The target was the IPT/TIG domain of BACOVA_02650, a protein from Bacteroides ovatus. Its site comprised a strand available for backbone pairing, the hydrophobic residues beside it and the surrounding loops. The binder was an antibody Fv. All structures and binding changes described here were computed, and none was measured.

Target sequence: PYITRISATYPIKPGDQMTVIGGNFYEVQAVYLSTEQPAKDGTRPVDVQEITNYEVNNKYSQITLTAPA

Starting design: VH: EVQLVESGGGLVQPGGSLRLSCAASGFTFSDYWMNWVRQAPGKGLEWVGEIKNKADGYTTHYAESVKGRFTISRDDSKNSLYLQMNSLKTEDTAVYYCARLHSFIQGALIYVQFGAPWGQGTTVTVSS VL: DIVMTQTPLSLSVTPGQPASISCKSSQSLVYSGGFNMLNWVLQKPGQSPQRLIYEASRRDSGVPDRFSGSGSGTDFTLKISRVEAEDVGVYYCMQNRDLPTFGQGTKLEIK

The predicted pose of the binder on its target:
Amino acid sequence: PYITRISATYPIKPGDQMTVIGGNFYEVQAVYLSTEQPAKDGTRPVDVQEITNYEVNNKYSQITLTAPA
Amino acid sequence: EVQLVESGGGLVQPGGSLRLSCAASGFTFSDYWMNWVRQAPGKGLEWVGEIKNKADGYTTHYAESVKGRFTISRDDSKNSLYLQMNSLKTEDTAVYYCARLHSFIQGALIYVQFGAPWGQGTTVTVSS
Amino acid sequence: DIVMTQTPLSLSVTPGQPASISCKSSQSLVYSGGFNMLNWVLQKPGQSPQRLIYEASRRDSGVPDRFSGSGSGTDFTLKISRVEAEDVGVYYCMQNRDLPTFGQGTKLEIK
């Protein structure tokens, strides 16, 4: 599997749809969203939140999720 | 349904060679790193090696116990993983599994965890 | 290579009683985003291995909630709150932070 981009309407509000565009999204078990980009040197923790209300399209090329509060 | 099915196991004498195959179905095989894992009779699981996907250059890595004797390859057009075993030793006697052990990806703000299937295994016996 | 050390190597448990298995790694298993790349794999008698727990504490699909994983960094624990007959088998911790490596395995038996 791979991710090419994330499509969303900015600024992102709670409840907005986000689309992860990529390929080969078979057997997805968990999806997580970070509130900020990880630090390049890895020294700063980032907050991540599990997204449970996601859907994978029938071509396994997109994951659609709803932005959390 | 995701499946991994190993074949090619059998009885071989020390110093001999054997080629194992793993047929994949139910997912796009070409996008995944693949692994061989073995289990000697009555023993635990031992990682044998990995082969990366095309995007990562088909790079291979091996456990020290098999380096120089075993070669992992793949044919993405046939959804198949291979293990060429040369200069076999009695210590190589084991059930050999193919498995998808790398199942977590990151892109930008998104992380995704996938399933990690194992095959049923194929038995290799190396004895005189 | 990251060395994985399991204790105990065997357990004999009365049905309905808890079980606990420890796994220690020679290096931190923390990956980008703070995820612990520690998995628990169960091999039931006569079967191939199957993933039970991923990311140290997440149950795979279909795994009963009596199984729980915990820990971070280098110290990890798998707990079974009430052991059932179907839980017999060998439990392995496995890291996929780097080149995959397995613990020695813990054989769980019913008394």
């Amino acid at each position: 599997p791979y991710i090419t981009r994330i499509s969303a309407t900015y600024p992102i509000k709670p409840g907005d749809q986000m689309t992860v565009i990529g390929g080969n999204f078979y057997e997805v078990q968990a999806v997580y969203l970070s509130t900020e980009q990880p630090a390049k040197d890895g020294t700063r923790p980032v907050d991540v939140q599990e997204i449970t209300n996601y859907e994978v399209n029938n071509k396994y090329s997109q994951i659609t999720l709803t932005a959390p509060a | 349904e995701v499946q991994l099915v190993e074949s090619g196991g059998g009885l071989v004498q020390p110093g001999g060679s054997l080629r194992l195959s793993c047929a994949a179905s139910g997912f796009t095989f070409s996008d995944y790193w693949m692994n061989w894992v073995r289990q000697a009779p009555g023993k635990g699981l031992e990682w044998v090696g990995e082969i990366k996907n095309k995007a990562d250059g088909y790079t291979t890595h091996y456990a020290e116990s098999v380096k120089g004797r075993f070669t992992i390859s793949r044919d993405d057009s046939k959804n198949s993983l291979y293990l060429q075993m040369n200069s076999l030793k009695t210590e190589d006697t084991a059930v050999y599994y193919c498995a998808r052990l790398h199942s977590f990806i990151q892109g930008a703000l998104i992380y995704v965890q996938f399933g990690a299937p194992w095959g049923q295994g194929t038995t290799v016996t190396v004895s005189s | 290579d990251i060395v994985m050390t399991q204790t105990p190597l065997s357990l004999s448990v009365t049905p309905g009683q808890p079980a606990s298995i420890s796994c220690k790694s020679s290096q931190s298993l923390v990956y980008s985003g703070g995820f612990n790349m520690l998995n628990w794999v169960l091999q039931k008698p006569g079967q191939s291995p199957q993933r039970l727990i991923y990311e140290a504490s997440r149950r795979d699909s279909g795994v009963p909630d009596r199984f729980s994983g915990s820990g971070s960094g280098t110290d990890f624990t798998l707990k079974i709150s009430r052991v059932e007959a179907e839980d017999v088998g060998v439990y392995y911790c496995m890291q996929n932070r780097d080149l995959p490596t397995f613990g020695q395995g813990t054989k769980l038996e019913i008394k």

Binder residues carry H: (heavy chain) or L: (light chain), target residues have no prefix, and numbering is sequential along each chain. In the starting model, CDR-H3 paired with the target backbone from Glu27 to Ser34, flanked by CDR-H1 and the light chain. Each round modified the working design, the best variant up to that point.

In round 1, carrying H:Tyr111 to Arg, H:Gln113 to Thr and L:Arg58 to His, the modelled complex appeared about as stable as the starting design, which was retained. Both heavy-chain positions kept their backbone hydrogen bonds, which may explain the tolerance, although H:Arg111 lost contact with Val48. L:His58 replaced a Glu50 salt bridge with a hydrogen bond and no longer bonded to Tyr32.

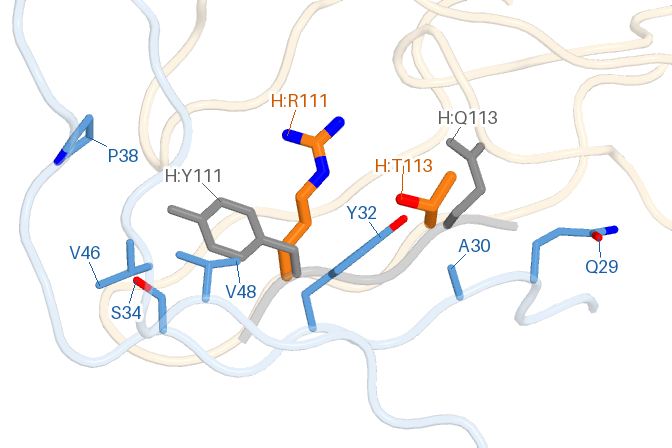
H:Tyr111 to Arg and H:Gln113 to Thr near Ala30, Tyr32 and Val48, with old side chains gray, new ones orange and target residues blue. Only one of the repeated predictions is pictured each time, with dashes for its possible hydrogen bonds; the description keeps to bonds found in a majority of the models.

In round 2, with H:Gly107 to Ser and H:Phe114 to Tyr, the antibody was predicted to bind more loosely. H:Phe114 had rested against Pro1, Phe25, Tyr26 and Val28, where an added hydroxyl might be costly to bury. The variant could not be placed reliably, so this remained conjecture.

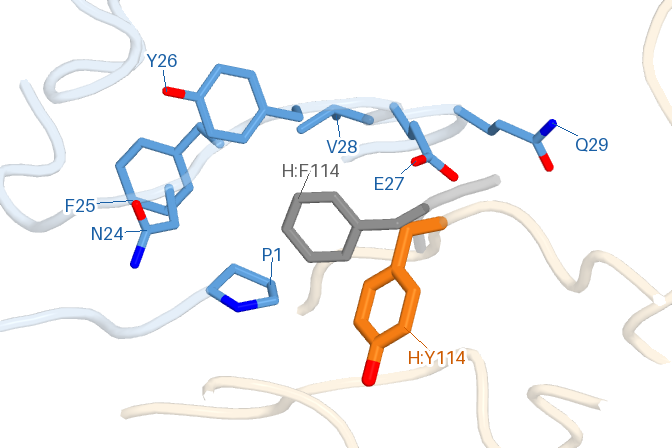
H:Phe114 to Tyr near Pro1, Phe25, Tyr26 and Val28.

In round 3, H:Ile110 to Lys, H:Tyr111 to Leu and L:Arg58 to Tyr together hurt predicted binding. No dependable structure emerged, but H:Ile110 had lain among Ile3, Ile6, Val20 and Leu33, a hydrophobic patch presumably ill suited to a charge.

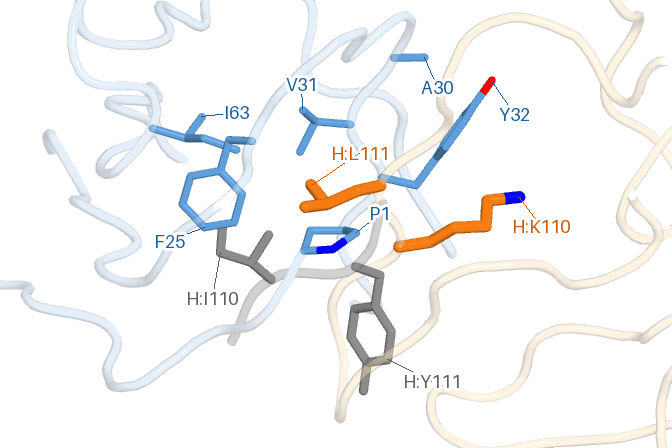
H:Tyr111 to Leu and H:Ile110 to Lys near Val31, Tyr32 and Ile63, with the old binder laid onto the new pose.

The round 4 variant, combining H:Ile110 to Tyr, H:Phe114 to Asn and L:Arg58 to His, was expected to bind less strongly. Its geometry was also uncertain. Tyrosine may have crowded the aliphatic patch, while asparagine offered little of phenylalanine's nonpolar surface. The starting design therefore still stood.

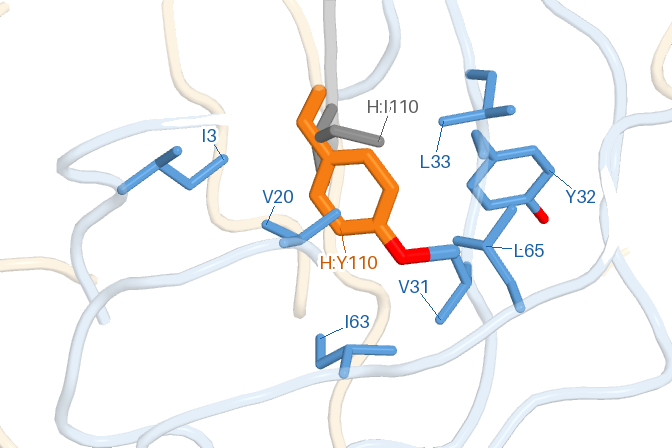
H:Ile110 to Tyr near Ile3, Val20 and Leu33.

In round 5, carrying H:Leu109 to Thr and H:Tyr111 to Val, the complex appeared more stable in the model, and this variant became the working design. The backbone bonds to Ser34 and Tyr32 persisted, while these positions shed their packing against Glu36, Gln37, Tyr32 and Val48. Elsewhere, H:Ile105 reached Tyr2 and L:Arg51 bonded to Gln29. Both new residues are β-branched and favor strands, a possible benefit in this setting, though the contacts gave no clear explanation.

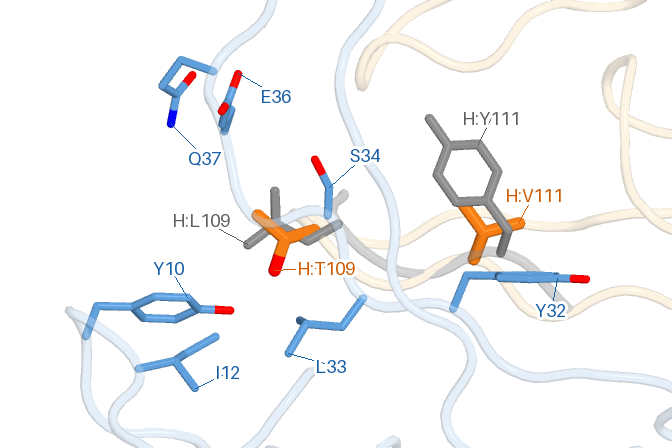
H:Leu109 to Thr and H:Tyr111 to Val near Tyr32, Ser34 and Gln37.

In round 6, with H:Thr109 to Leu, H:Val111 to Tyr, H:Gln113 to Val and L:Asp60 to Ser, the antibody was predicted to bind much like the working design, which was kept. H:Val113 preserved glutamine's contacts, whereas L:Ser60 lost a hydrogen bond to Gln29. Since round 5 was reversed without evident cost, the other two mutations may have compensated.

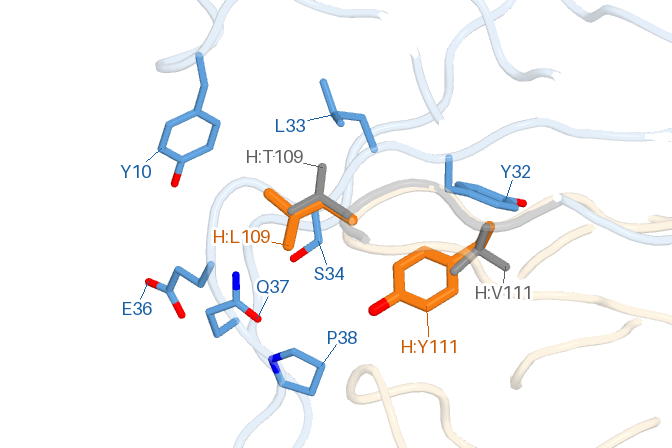
H:Thr109 to Leu and H:Val111 to Tyr near Tyr32, Ser34 and Gln37.

In round 7, H:Gln106 to Glu and H:Thr109 to Gly weakened computed binding. H:Gln106 had only grazed Ile3, whereas H:Thr109 had paired with Ser34. A flexible glycine could have loosened that pairing, but there was no trustworthy structure to confirm it.

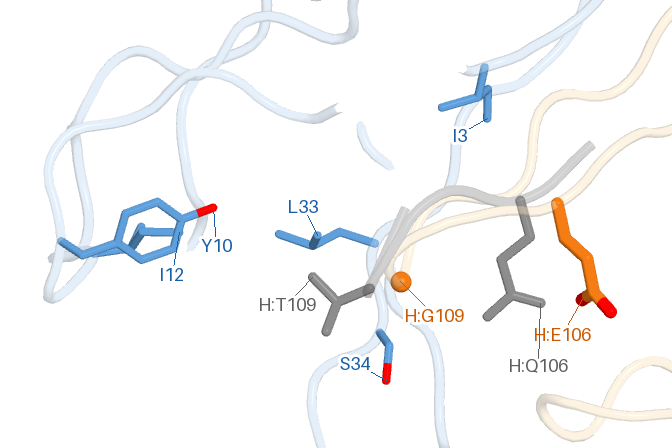
H:Thr109 to Gly and H:Gln106 to Glu near Ile3, Tyr10 and Ser34.

The round 8 variant, with H:Asp31 to Lys and H:Thr109 to Leu, was expected to bind far less strongly. Its placement was unresolved. H:Asp31 had touched Pro1 and hydrogen-bonded to Asn24, and because H:Leu109 had been tolerated earlier, the charge reversal was the likelier, though unproven, cause.

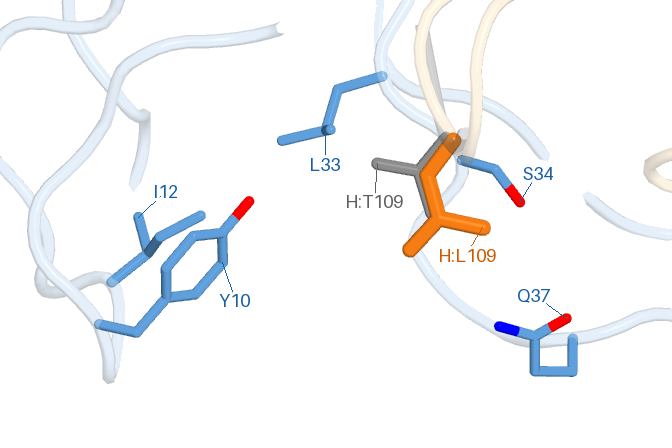
H:Thr109 to Leu near Tyr10, Leu33 and Ser34.

In round 9, carrying L:Glu55 to Phe, L:Arg58 to Met and L:Ser61 to Leu, the modelled complex appeared far more stable, and all three mutations were carried forward. L:Met58 lay against Tyr32 as arginine had, L:Leu61 packed against Gln29 where serine had scarcely reached, and L:Phe55 made no persistent contact. Replacing charged and polar CDR-L2 residues plausibly lowered the cost of excluding water around Tyr32, since the new contacts alone seemed too modest to explain the gain.

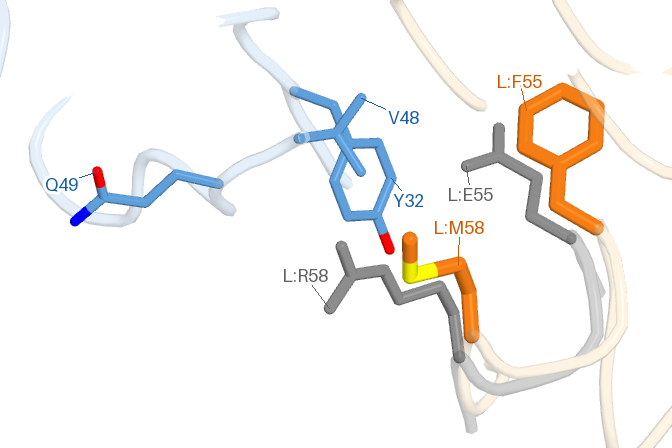
L:Arg58 to Met and L:Glu55 to Phe near Tyr32 and Val48.

In round 10, with H:Arg100 to Thr, H:Thr109 to Ser, H:Val111 to Trp and L:Leu61 to Thr, the antibody was predicted to bind more loosely. The salt bridge from H:Arg100 to Glu27 disappeared, H:Trp111 lost valine's packing against Tyr32, and L:Thr61 exchanged packing for a hydrogen bond at Gln29. Extra hydrogen bonding between H:Ser109 and Tyr10 apparently did not compensate.

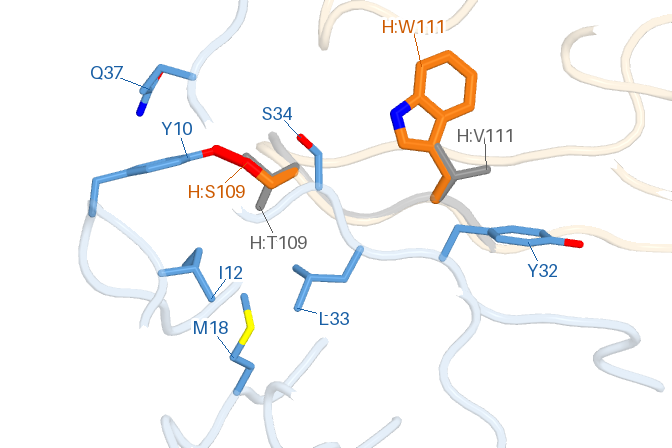
H:Thr109 to Ser and H:Val111 to Trp near Tyr10, Tyr32 and Ser34.

In round 11, H:Thr109 to Leu and L:Met58 to Arg severely hurt predicted binding. The pair removed a hydroxyl at a position that now bonded to Tyr10, and restored a charge beside Tyr32, perhaps poorly accommodated without L:Glu55. With no reliable pose, neither explanation could be checked.

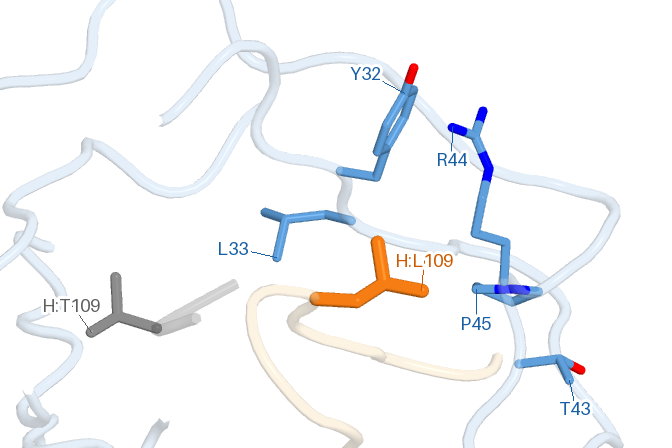
H:Thr109 to Leu near Tyr32, Leu33 and Arg44, with the old binder laid onto the new pose.

The round 12 variant, with H:Gln113 to Thr and H:Ala116 to Ser, was expected to bind about as strongly as the working design and was not adopted. H:Thr113 maintained the backbone bonds to Gln29 and Ala30 while shifting its packing from Ala30 to Tyr32. H:Ser116, like alanine, made no lasting contact. The Glu27 salt bridge was lost, suggesting that it was dispensable.

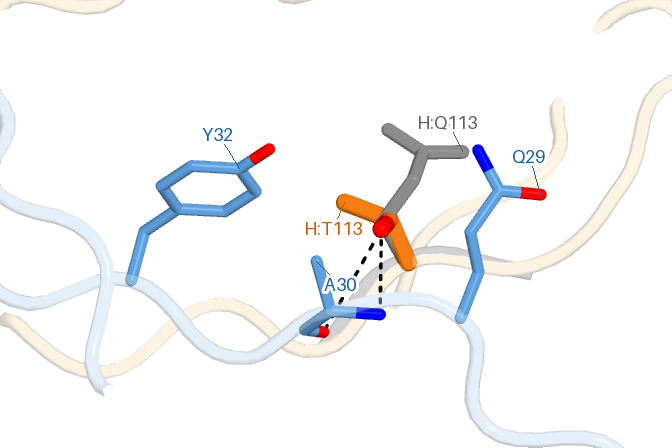
H:Gln113 to Thr near Gln29, Ala30 and Tyr32.

In round 13, carrying H:Asp31 to Gln, H:Ala108 to Arg, H:Thr109 to Asn and H:Gln113 to Trp, the modelled complex appeared far less stable. H:Asn109 lost threonine's contacts with Tyr10, which H:Arg108 now touched, and H:Val111 no longer packed against Tyr32. Backbone pairing and the Asn24 hydrogen bond survived, so the contacts explained little of so large a decline.

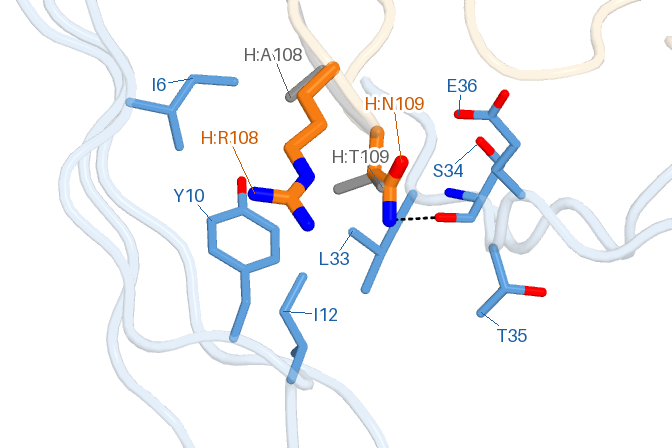
H:Thr109 to Asn and H:Ala108 to Arg near Ile6, Tyr10 and Ser34.

In round 14, with H:Val111 to Tyr and L:Gly33 to Phe, the antibody was predicted to bind more loosely. The new rings reached Val48 and Pro38, respectively, so added contact did not ensure improvement. The Glu27 salt bridge was lost, but round 12 made that a doubtful explanation.

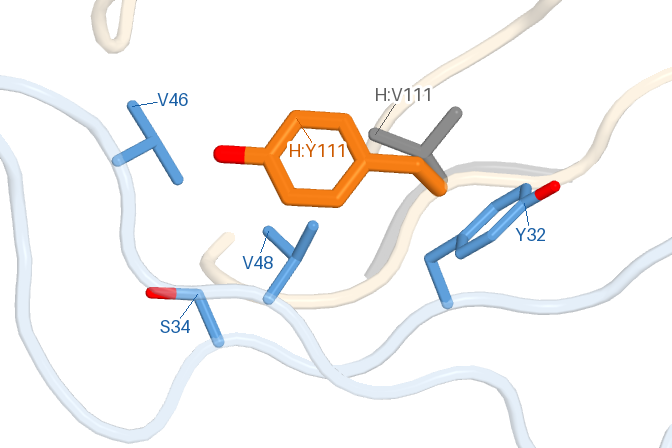
H:Val111 to Tyr near Tyr32, Val46 and Val48.

In round 15, H:Val112 to Phe, H:Gly115 to Asn and L:Phe35 to Tyr greatly weakened computed binding. H:Val112 had fitted against Val28 and Ile63, and L:Phe35 against Val48. All three mutations added bulk, making crowding plausible, although the new arrangement could not be determined.

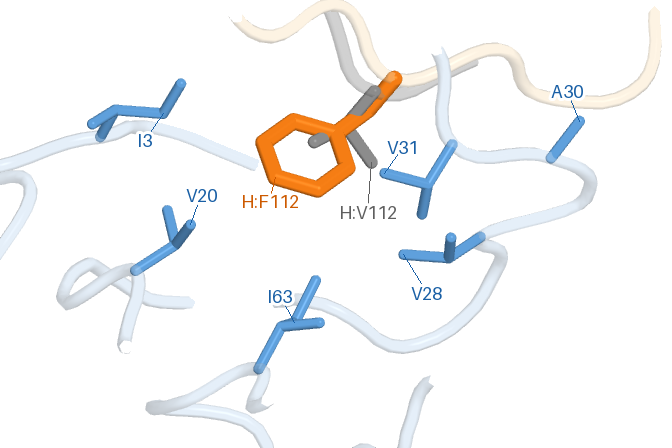
H:Val112 to Phe near Val20, Val28 and Ile63.

The round 16 variant, combining H:Thr109 to Leu, H:Val111 to Tyr, H:Gln113 to Val and L:Gly33 to Phe, was expected to bind slightly more strongly and became the working design. H:Leu109 gave up Tyr10 and H:Tyr111 lost packing against Tyr32, but H:Val113, L:Phe35 and L:Phe55 all gained contact with Tyr32, and the L:Phe33 backbone bonded to Ser34. Only H:Leu109 and H:Val113 distinguished this variant from that of round 14, suggesting that the pair helped in this background.

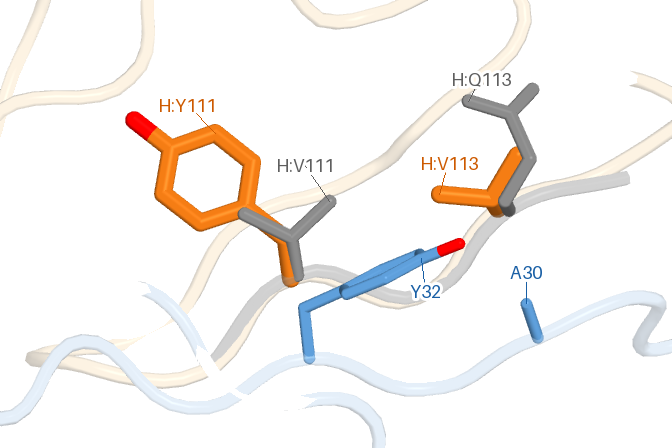
H:Gln113 to Val and H:Val111 to Tyr near Ala30 and Tyr32.

This variant ranked highest overall and far above the start, with moderate confidence in its predicted interface. The round 5 mutations having reverted, its net changes were H:Gln113 to Val, L:Gly33 to Phe, L:Glu55 to Phe, L:Arg58 to Met and L:Ser61 to Leu.

Final design: VH: EVQLVESGGGLVQPGGSLRLSCAASGFTFSDYWMNWVRQAPGKGLEWVGEIKNKADGYTTHYAESVKGRFTISRDDSKNSLYLQMNSLKTEDTAVYYCARLHSFIQGALIYVVFGAPWGQGTTVTVSS VL: DIVMTQTPLSLSVTPGQPASISCKSSQSLVYSFGFNMLNWVLQKPGQSPQRLIYFASMRDLGVPDRFSGSGSGTDFTLKISRVEAEDVGVYYCMQNRDLPTFGQGTKLEIK

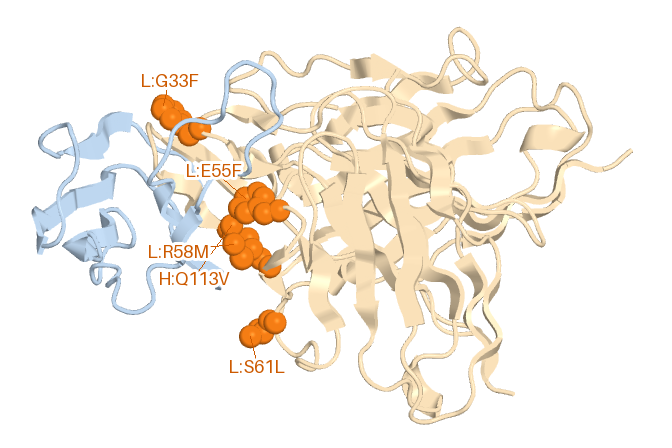
The final complex, with the target pale blue, the binder pale orange and side chains differing from the start as orange spheres.

Taken together, the predictions favored a CDR-H3 strand paired with the backbone of Gln29, Ala30, Tyr32 and Ser34. Its hydrophobic anchors were the aliphatic H:Ile110 and H:Val112, facing Ile6, Val20, Val28 and Ile63, and the aromatic H:Phe114 beside Pro1, with H:Asp31 bonding to Asn24 nearby. The intervening positions were more permissive but depended on context, accepting leucine or threonine at H:109, tyrosine or valine at H:111, and valine, threonine or glutamine at H:113. The largest predicted gain came from a nonpolar CDR-L2 surface facing Tyr32 and Gln29. Although no mutation was tested alone, the predictions disfavored variants that made the anchors larger or more polar, replaced H:Asp31, put glycine, serine or asparagine at H:109, or returned arginine to the nonpolar surface beside Tyr32.